# Swaps in a nanobody against an archaeal KEOPS complex subunit

The target was a KEOPS complex subunit from a Candidatus Bathyarchaeota archaeon.

Target sequence: MIGEAYSVIKVDLGRVEVNRIVYEVLKPEARSLPSRRVEGIVGLDENGVVVLEIRASDTIALRAAVNSYMRLLKAVKSALDVVYIYP

Starting nanobody, numbered sequentially along the chain: QVQLQESGGGLVQAGGSLRLSCTYSGQISRFFSVGWFRQAPGKERETVATINVKTGLLQYADAVKGRFTISRDNAKDTVYLEMNSLKPEDTAVYYCASARGPGSVDGADNWGQGTQVTVSS

Modelled complex:
């Protein structure tokens, strides 16, 4: 049974269209995580902020999943900074 | 144990608007979602929209994106469904239910009694 450890990550890069791009990148990653110990759900809230909900069977699995998502977010943000800073 | 009750259904002309309310009581877990579902005669019950009442995470069925808005008022333990640009295809009994995850009828329980929405052409 999953649900003993959890984390919520919210991402707001300041613009709804940018947040939607982040959501679209995270969505397939949440579906492709291979683990019976980890479940990730990504979406947007009513203000267009990205919400990532992570449940895991234990804190070790939770931390690994969070670190994986944070690495992806860092890469996406770096790419977006190039595109939107230099139009 | 969560109890949910719908209100706000009725008859409306195509192109019109209607707002449904779902009031809930009891304990809500941290991963608890409240969802709107609908069932037209002879069809299977389907998800319309869900919201996690703690995090605000939203999901919408493709058929209602851009026309329906789900929202929450945690001070009143209430979730709303604002339905705009209504079509005859939206005619159904609308149910509020608790769900453990986004978008799944199989994961939903604590169903309300339902409220009829009828959209006339």
């Amino acid at each position: 049974m999953i649900g003993e450890a959890y984390s919520v990550i919210k991402v707001d890069l300041g613009r709804v269209e940018v947040n939607r791009i982040v959501y679209e990148v995270l969505k397939p990653e949440a579906r492709s995580l291979p683990s019976r110990r980890v479940e990730g759900i990504v979406g947007l809230d009513e203000n267009g902020v990205v919400v990532l909900e992570i449940r895991a069977s234990d804190t070790i699995a939770l931390r690994a999943a969070v670190n994986s998502y944070m690495r992806l977010l860092k890469a996406v943000k770096s790419a977006l900074d190039v595109v939107y800073i230099y139009p | 144990q969560v109890q949910l009750q719908e209100s706000g259904g009725g008859l409306v002309q195509a192109g019109g608007s209607l707002r449904l309310s779902c009031t809930y009581s009891g304990q809500i877990s941290r991963f608890f979602s409240v969802g709107w579902f609908r069932q037209a005669p002879g069809k299977e019950r389907e998800t319309v929209a869900t919201i996690n009442v703690k995090t605000g995470l939203l999901q919408y069925a493709d058929a209602v994106k851009g026309r329906f808005t789900i929202s929450r008022d945690n001070a009143k333990d209430t979730v709303y469904l604002e339905m705009n640009s209504l079509k005859p295809e939206d005619t159904a009994v609308y149910y509020c239910a608790s769900a453990r995850g986004p978008g799944s009828v199989d994961g939903a329980d604590n169903w309300g009694q339902g409220t009829q929405v009828t959209v006339s052409s």

Every effect reported here came from a computed assessment of a predicted interface, so neither structures nor outcomes were measured.

## Trial 1: R30S + T55V + G101F

R30S + T55V + G101F, one swap in each CDR, was disfavored by the calculation. Binder R30 had packed against target Y6 and hydrogen-bonded to it, and serine did neither. V55 still touched target V8 but lacked threonine's contacts with target E53 and K10. F101 gained a contact with target R55, which apparently did not offset the losses. The starting design remained the baseline.

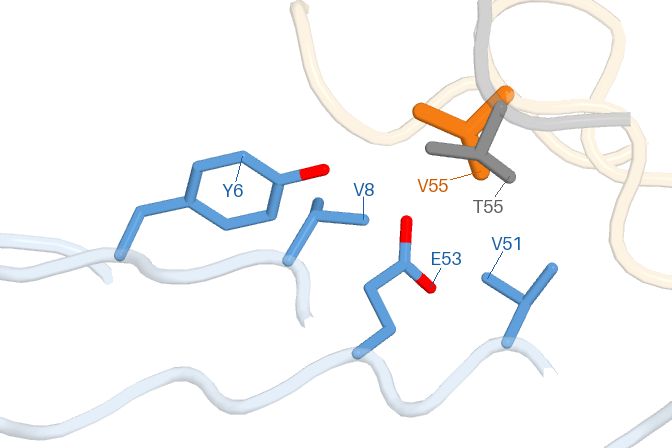
T55V beside target Y6, V8, V51 and E53, with the old side chain gray, the new one orange and target residues blue. In every panel, a dashed line is a polar contact in that particular model; the discussion ignores those that don't recur across predictions.

## Trial 2: L57F + L58T + P102G

L57F + L58T + P102G was expected to hurt greatly and was dropped. In CDR2, L57 had lain across target strand residues I41, V42, G43, V51 and E53, while L58 shared a backbone hydrogen bond with target L44. P102 in CDR3 had rested on target I41. The variant could not be placed reliably on the target, so no individual swap could be blamed.

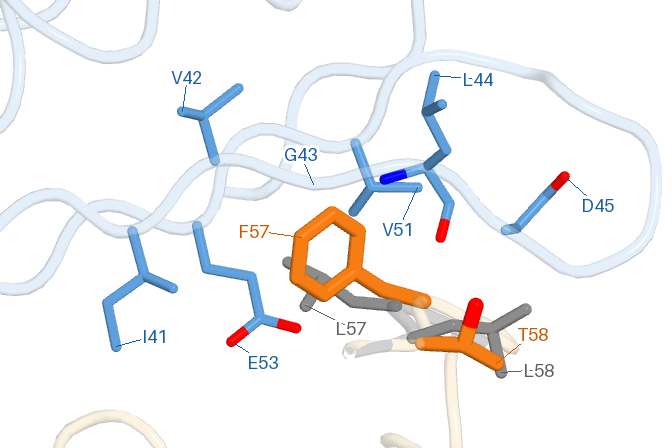
L57F + L58T laid onto the baseline pose, near target I41 through D45, V51 and E53.

## Trial 3: N52T + T55P + L57F

The calculation strongly disfavored N52T + T55P + L57F, all in CDR2. Binder N52 and T55 had both hydrogen-bonded to target E53, which L57 also touched. No dependable pose emerged. Proline lacks both threonine's hydroxyl and its backbone NH, and phenylalanine may have crowded the site leucine had occupied, but the effects could not be separated. The baseline stood.

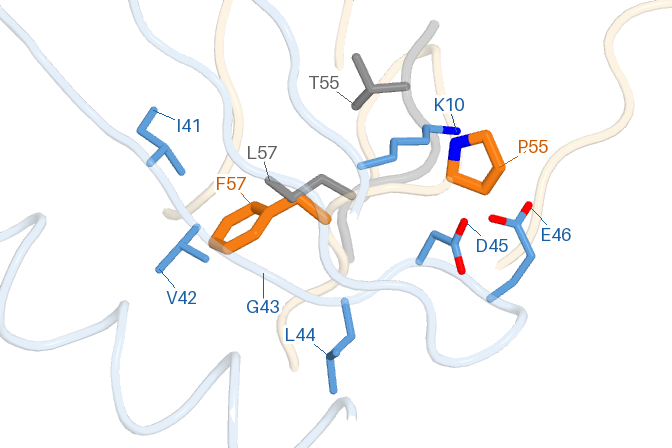
L57F + T55P overlaid on the baseline pose, with target K10 and I41 through E46.

## Trial 4: R30I + G56E

R30I + G56E was expected to hurt badly. Isoleucine's side chain could not reproduce the hydrogen bond from binder R30 to target Y6. G56 in CDR2 had only grazed target L44, D45 and E46, so a glutamate there might have met both crowding and repulsion from the two acids. The variant's placement was too uncertain to check this, and neither swap was kept.

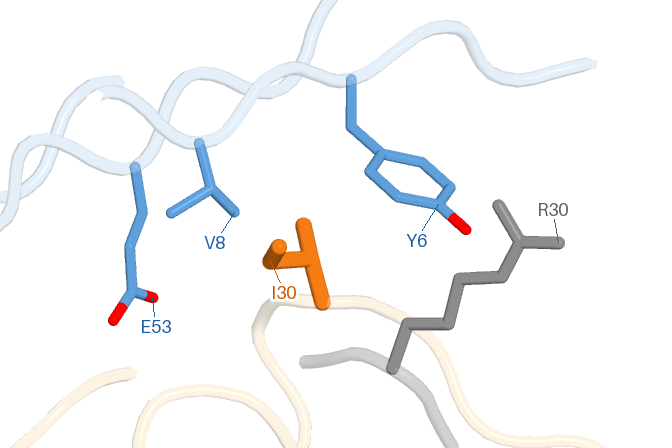
R30I near target Y6, V8 and E53.

## Trial 5: T55I

On its own, T55I was strongly disfavored. Isoleucine kept the packing against target V8 and E53 and the backbone hydrogen bond to target K10, and it added target V51. Threonine's hydrogen bond to target E53 disappeared, however, and binder N52 and L57 also lost their contacts with that glutamate. The larger side chain may have disturbed its CDR2 neighbors. The baseline kept threonine.

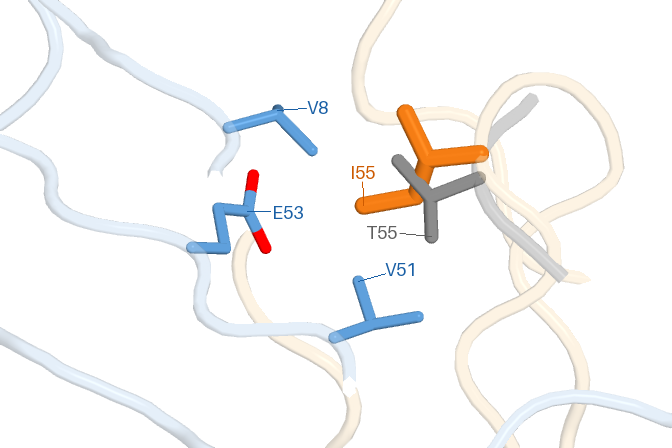
T55I with target V8, V51 and E53.

## Trial 6: T55L + P102L

The pair T55L + P102L was expected to hurt considerably and was discarded. One leucine added bulk where binder T55 had sat against target V8 and E53. The other replaced the rigid proline beside target I41. Crowding at binder position 55 would fit the previous trial, but there was no trustworthy pose to show it.

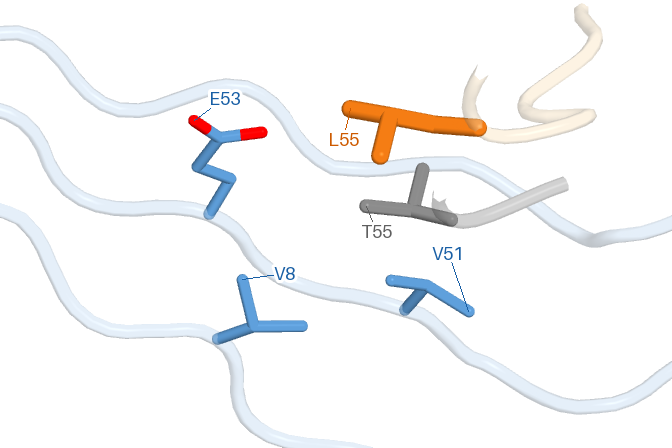
T55L alongside target V8, V51 and E53.

## Trial 7: G107E

G107E in CDR3 was expected to make little difference. The glycine had made no steady contact, and the glutamate came near target E39, another negative charge. Elsewhere, binder framework residue R72 was no longer close to the similarly positive target K10. No new attractive contact appeared, and the baseline was unchanged.

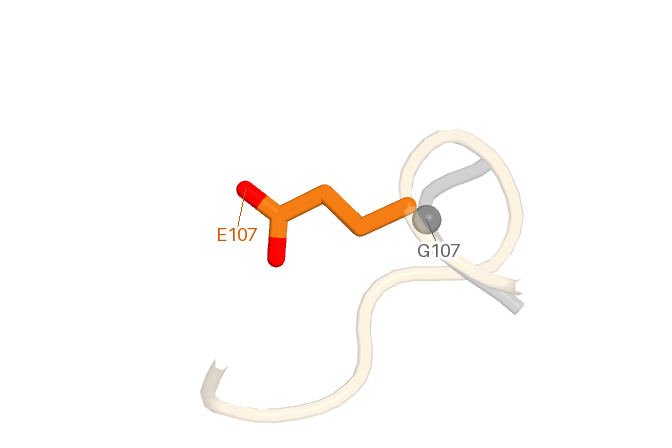
G107E, with no target residue near enough to draw.

## Trial 8: F31I

The calculation disfavored F31I in CDR1. Phenylalanine had packed against target Y6 and R55, whereas isoleucine found no lasting partner. The pose shifted: binder R30 lost its packing with target Y6, binder T55 lost its packing with target E53, and binder K65 approached the like charge of target K27. The shorter, branched side chain probably lacked the necessary reach, and it was not retained.

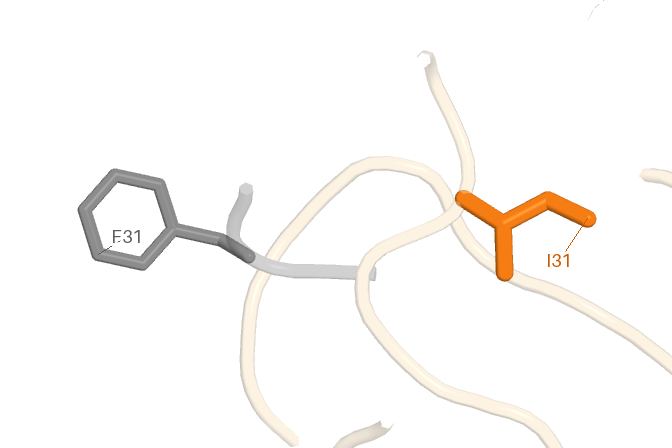
F31I with the old binder laid onto the new pose and no target residue within drawing distance.

## Trial 9: G101F + P102G

G101F + P102G in CDR3 was favored and became the baseline. Where glycine had made no steady contact, F101 spread over target E39, G40, I41, E53, I54 and R55. An aromatic ring can pack against the carbon portions of long charged side chains as well as against isoleucines. G102 only brushed target I41, and binder T55 and L58 gave up packing with target E53 and E46, respectively.

With proline still beside it in trial 1, F101 had reached only target R55. Glycine may therefore have freed the loop to seat the ring, although the other swaps in that trial clouded the comparison.

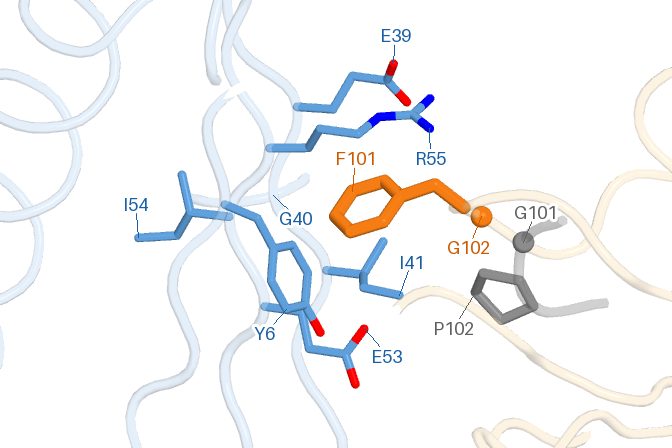
G101F + P102G against target Y6, E39, G40, I41, E53, I54 and R55.

## Trial 10: T55R

T55R was expected to hurt severely. In the baseline, threonine touched target V8 and made hydrogen bonds with target K10 and E53. Arginine could in principle have paired with that glutamate, yet no reliable complex was predicted. Its length, or a positive charge near target K10, may have been the obstacle. The swap was dropped.

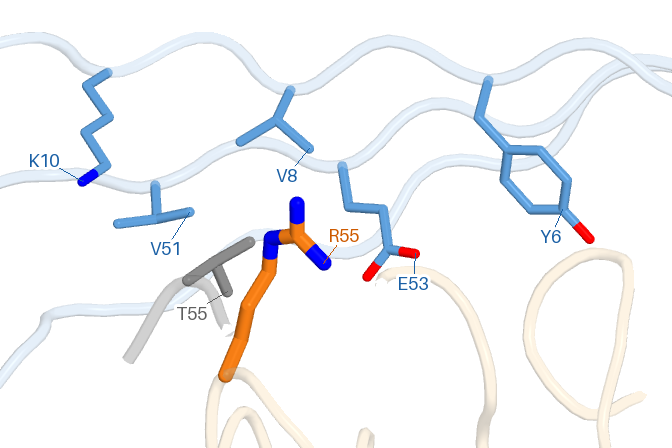
T55R among target Y6, V8, K10, V51 and E53.

## Trial 11: F31H + L57I + L58Y

F31H + L57I + L58Y was heavily disfavored, leaving the baseline in place. Histidine made the binder residue facing target Y6 more polar. Isoleucine moved the branch point of the side chain that had covered target I41 through G43, and tyrosine added bulk at the position next to target D45. Any of these could have contributed, since the pose was unresolved.

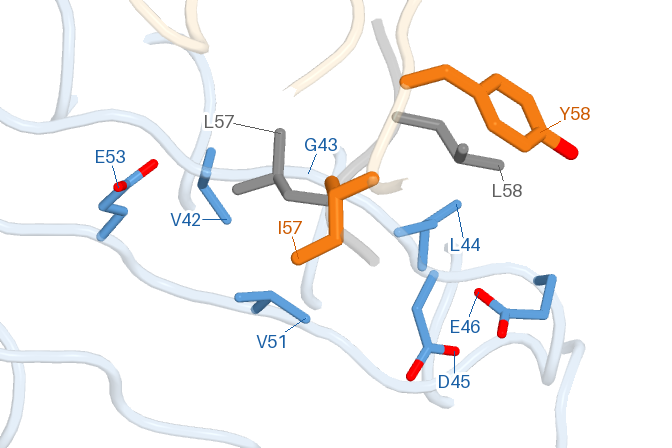
L57I + L58Y with target V42 through E46, V51 and E53.

## Trial 12: L58S

The single swap L58S was expected to hurt greatly and was not kept. Leucine had packed against target D45 while its backbone bonded to that of target L44. Serine could have made the same backbone bond, but the variant had no convincing placement. This suggested that a sizeable nonpolar side chain helped hold this stretch of CDR2 against the target strand.

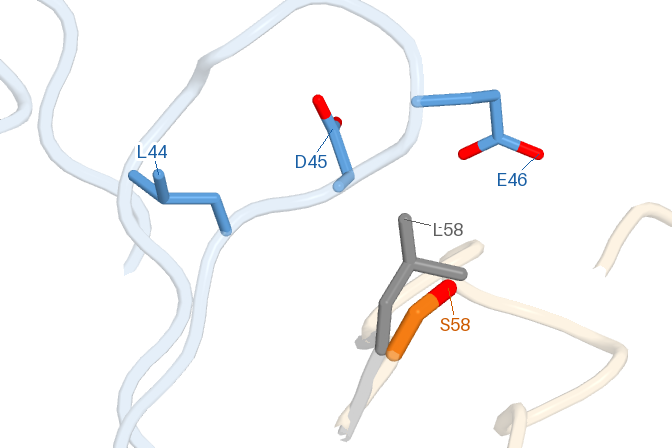
L58S placed on the baseline pose beside target L44, D45 and E46.

## Trial 13: F101G + G102P + V105A

F101G + G102P + V105A was disfavored by the calculation. Undoing trial 9 removed the ring's broad contact, leaving G101 and P102 merely skimming the target, although binder L58 regained target E46. Binder position 105 made no steady contact as valine or alanine, so the missing ring was the likeliest cause. F101 and G102 stayed in the baseline.

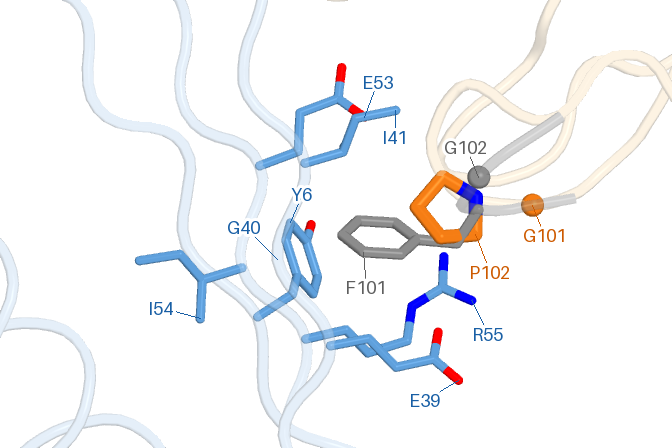
F101G + G102P near target Y6, E39 through I41 and E53 through R55.

## Trial 14: I51H + L57V

The calculation strongly disfavored I51H + L57V in CDR2, and both were discarded. Binder I51 had only lightly touched target E46, so histidine may have acted by unsettling the nanobody's own structure. Valine may have been too short to span target I41, V51 and E53 as L57 had. Without a credible pose, both readings stayed tentative.

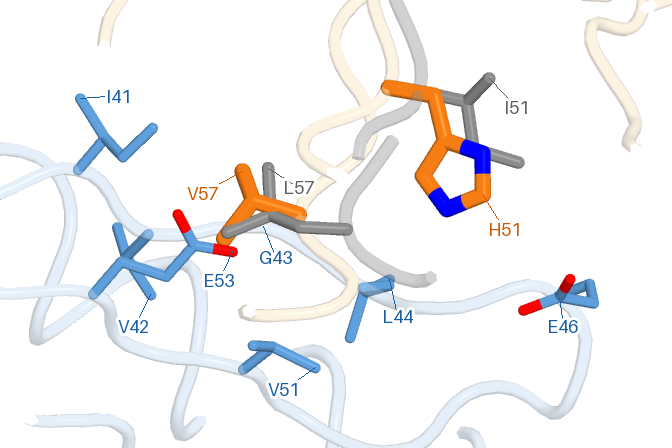
L57V + I51H superposed on the baseline pose, with target I41 through L44, E46, V51 and E53.

## Trial 15: G107E

G107E, now on the baseline carrying F101 and G102, was expected to help and was carried forward. The glutamate again lay near the like charge of target E39. Binder N52 gained packing with target E53 and binder L58 with target E46, while F101 lost target G40. The glutamate's own contacts did not explain the gain, but the contrast with trial 7 suggested that its effect depended on the rest of CDR3.

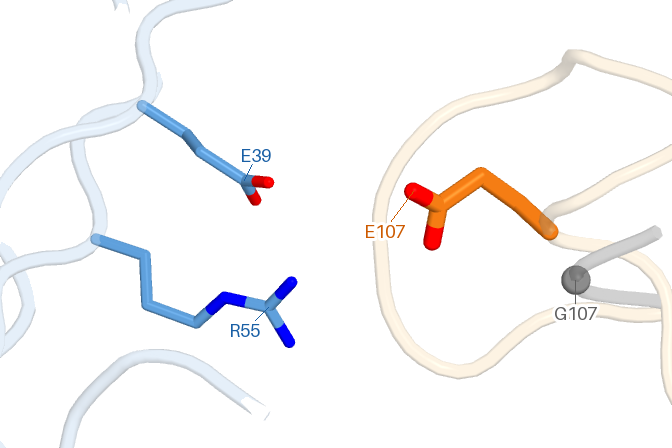
G107E with target E39 and R55.

## Trial 16: F31M + T55V + L58I

F31M + T55V + L58I was favored and became the baseline. M31 held on to target Y6, though not to target V8 and E53, which F31 had also reached by then. I58 preserved the backbone bond to target L44 and the packing with target D45 and E46, but no longer packed against L44.

V55 lost the hydrogen bond to target E53, kept the backbone bond to target K10, and packed against target V8, E53 and now V51. Valine is close to threonine in size, which may explain why it was accommodated here when isoleucine had not been earlier. It had also appeared in the disfavored trial 1, however, and none of these three swaps could be credited alone.

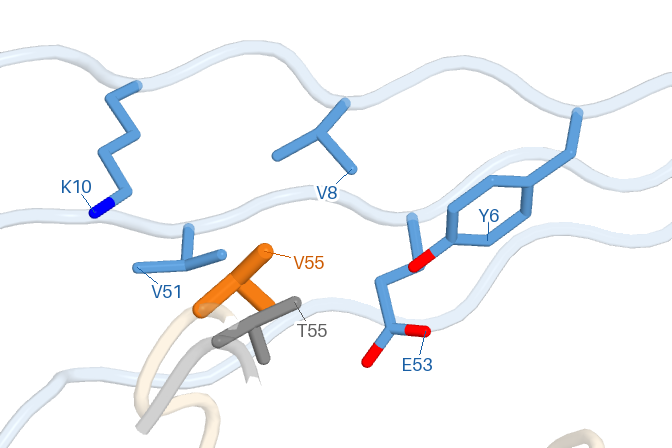
T55V surrounded by target Y6, V8, K10, V51 and E53.

## Final design: F31M + T55V + L58I + G101F + P102G + G107E

The design from trial 16 was the best overall, strongly favored over the start and with a confidently predicted interface. In it, binder E107 formed a salt bridge with target R55.

Final sequence: QVQLQESGGGLVQAGGSLRLSCTYSGQISRMFSVGWFRQAPGKERETVATINVKVGLIQYADAVKGRFTISRDNAKDTVYLEMNSLKPEDTAVYYCASARFGGSVDEADNWGQGTQVTVSS

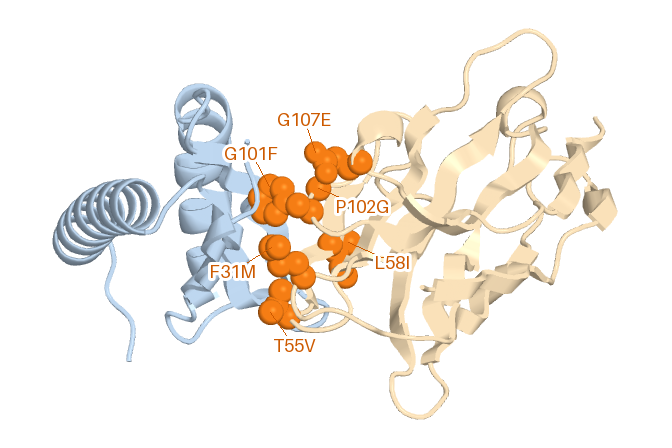
The whole final complex, with the target pale blue, the binder pale orange and side chains that differ from the start as orange spheres.

## What the predictions favored against this target

The predictions favored a binder that covered the target's strands with CDR2 and CDR3. In CDR2, that meant leucine at 57 across target I41 through G43, V51 and E53, and asparagine at 52 bonding to target E53. It also meant leucine or isoleucine at 58, backbone-paired with target L44, and a compact threonine or valine at 55 beside target V8.

In CDR3, the favored combination was phenylalanine at 101, over target I41 and its charged neighbors, followed by glycine at 102. Glutamate at 107 was expected to help only once that pair was present. In CDR1, R30 and a phenylalanine or methionine at 31 covered target Y6, while framework R72 made a salt bridge with target E46.

The clearest things to avoid, each disfavored as a single swap, were the larger isoleucine or arginine at binder position 55, serine at 58 and isoleucine at 31. Every variant that replaced binder L57 was also strongly disfavored, though always alongside other swaps, so the predictions supported keeping that leucine without isolating its role.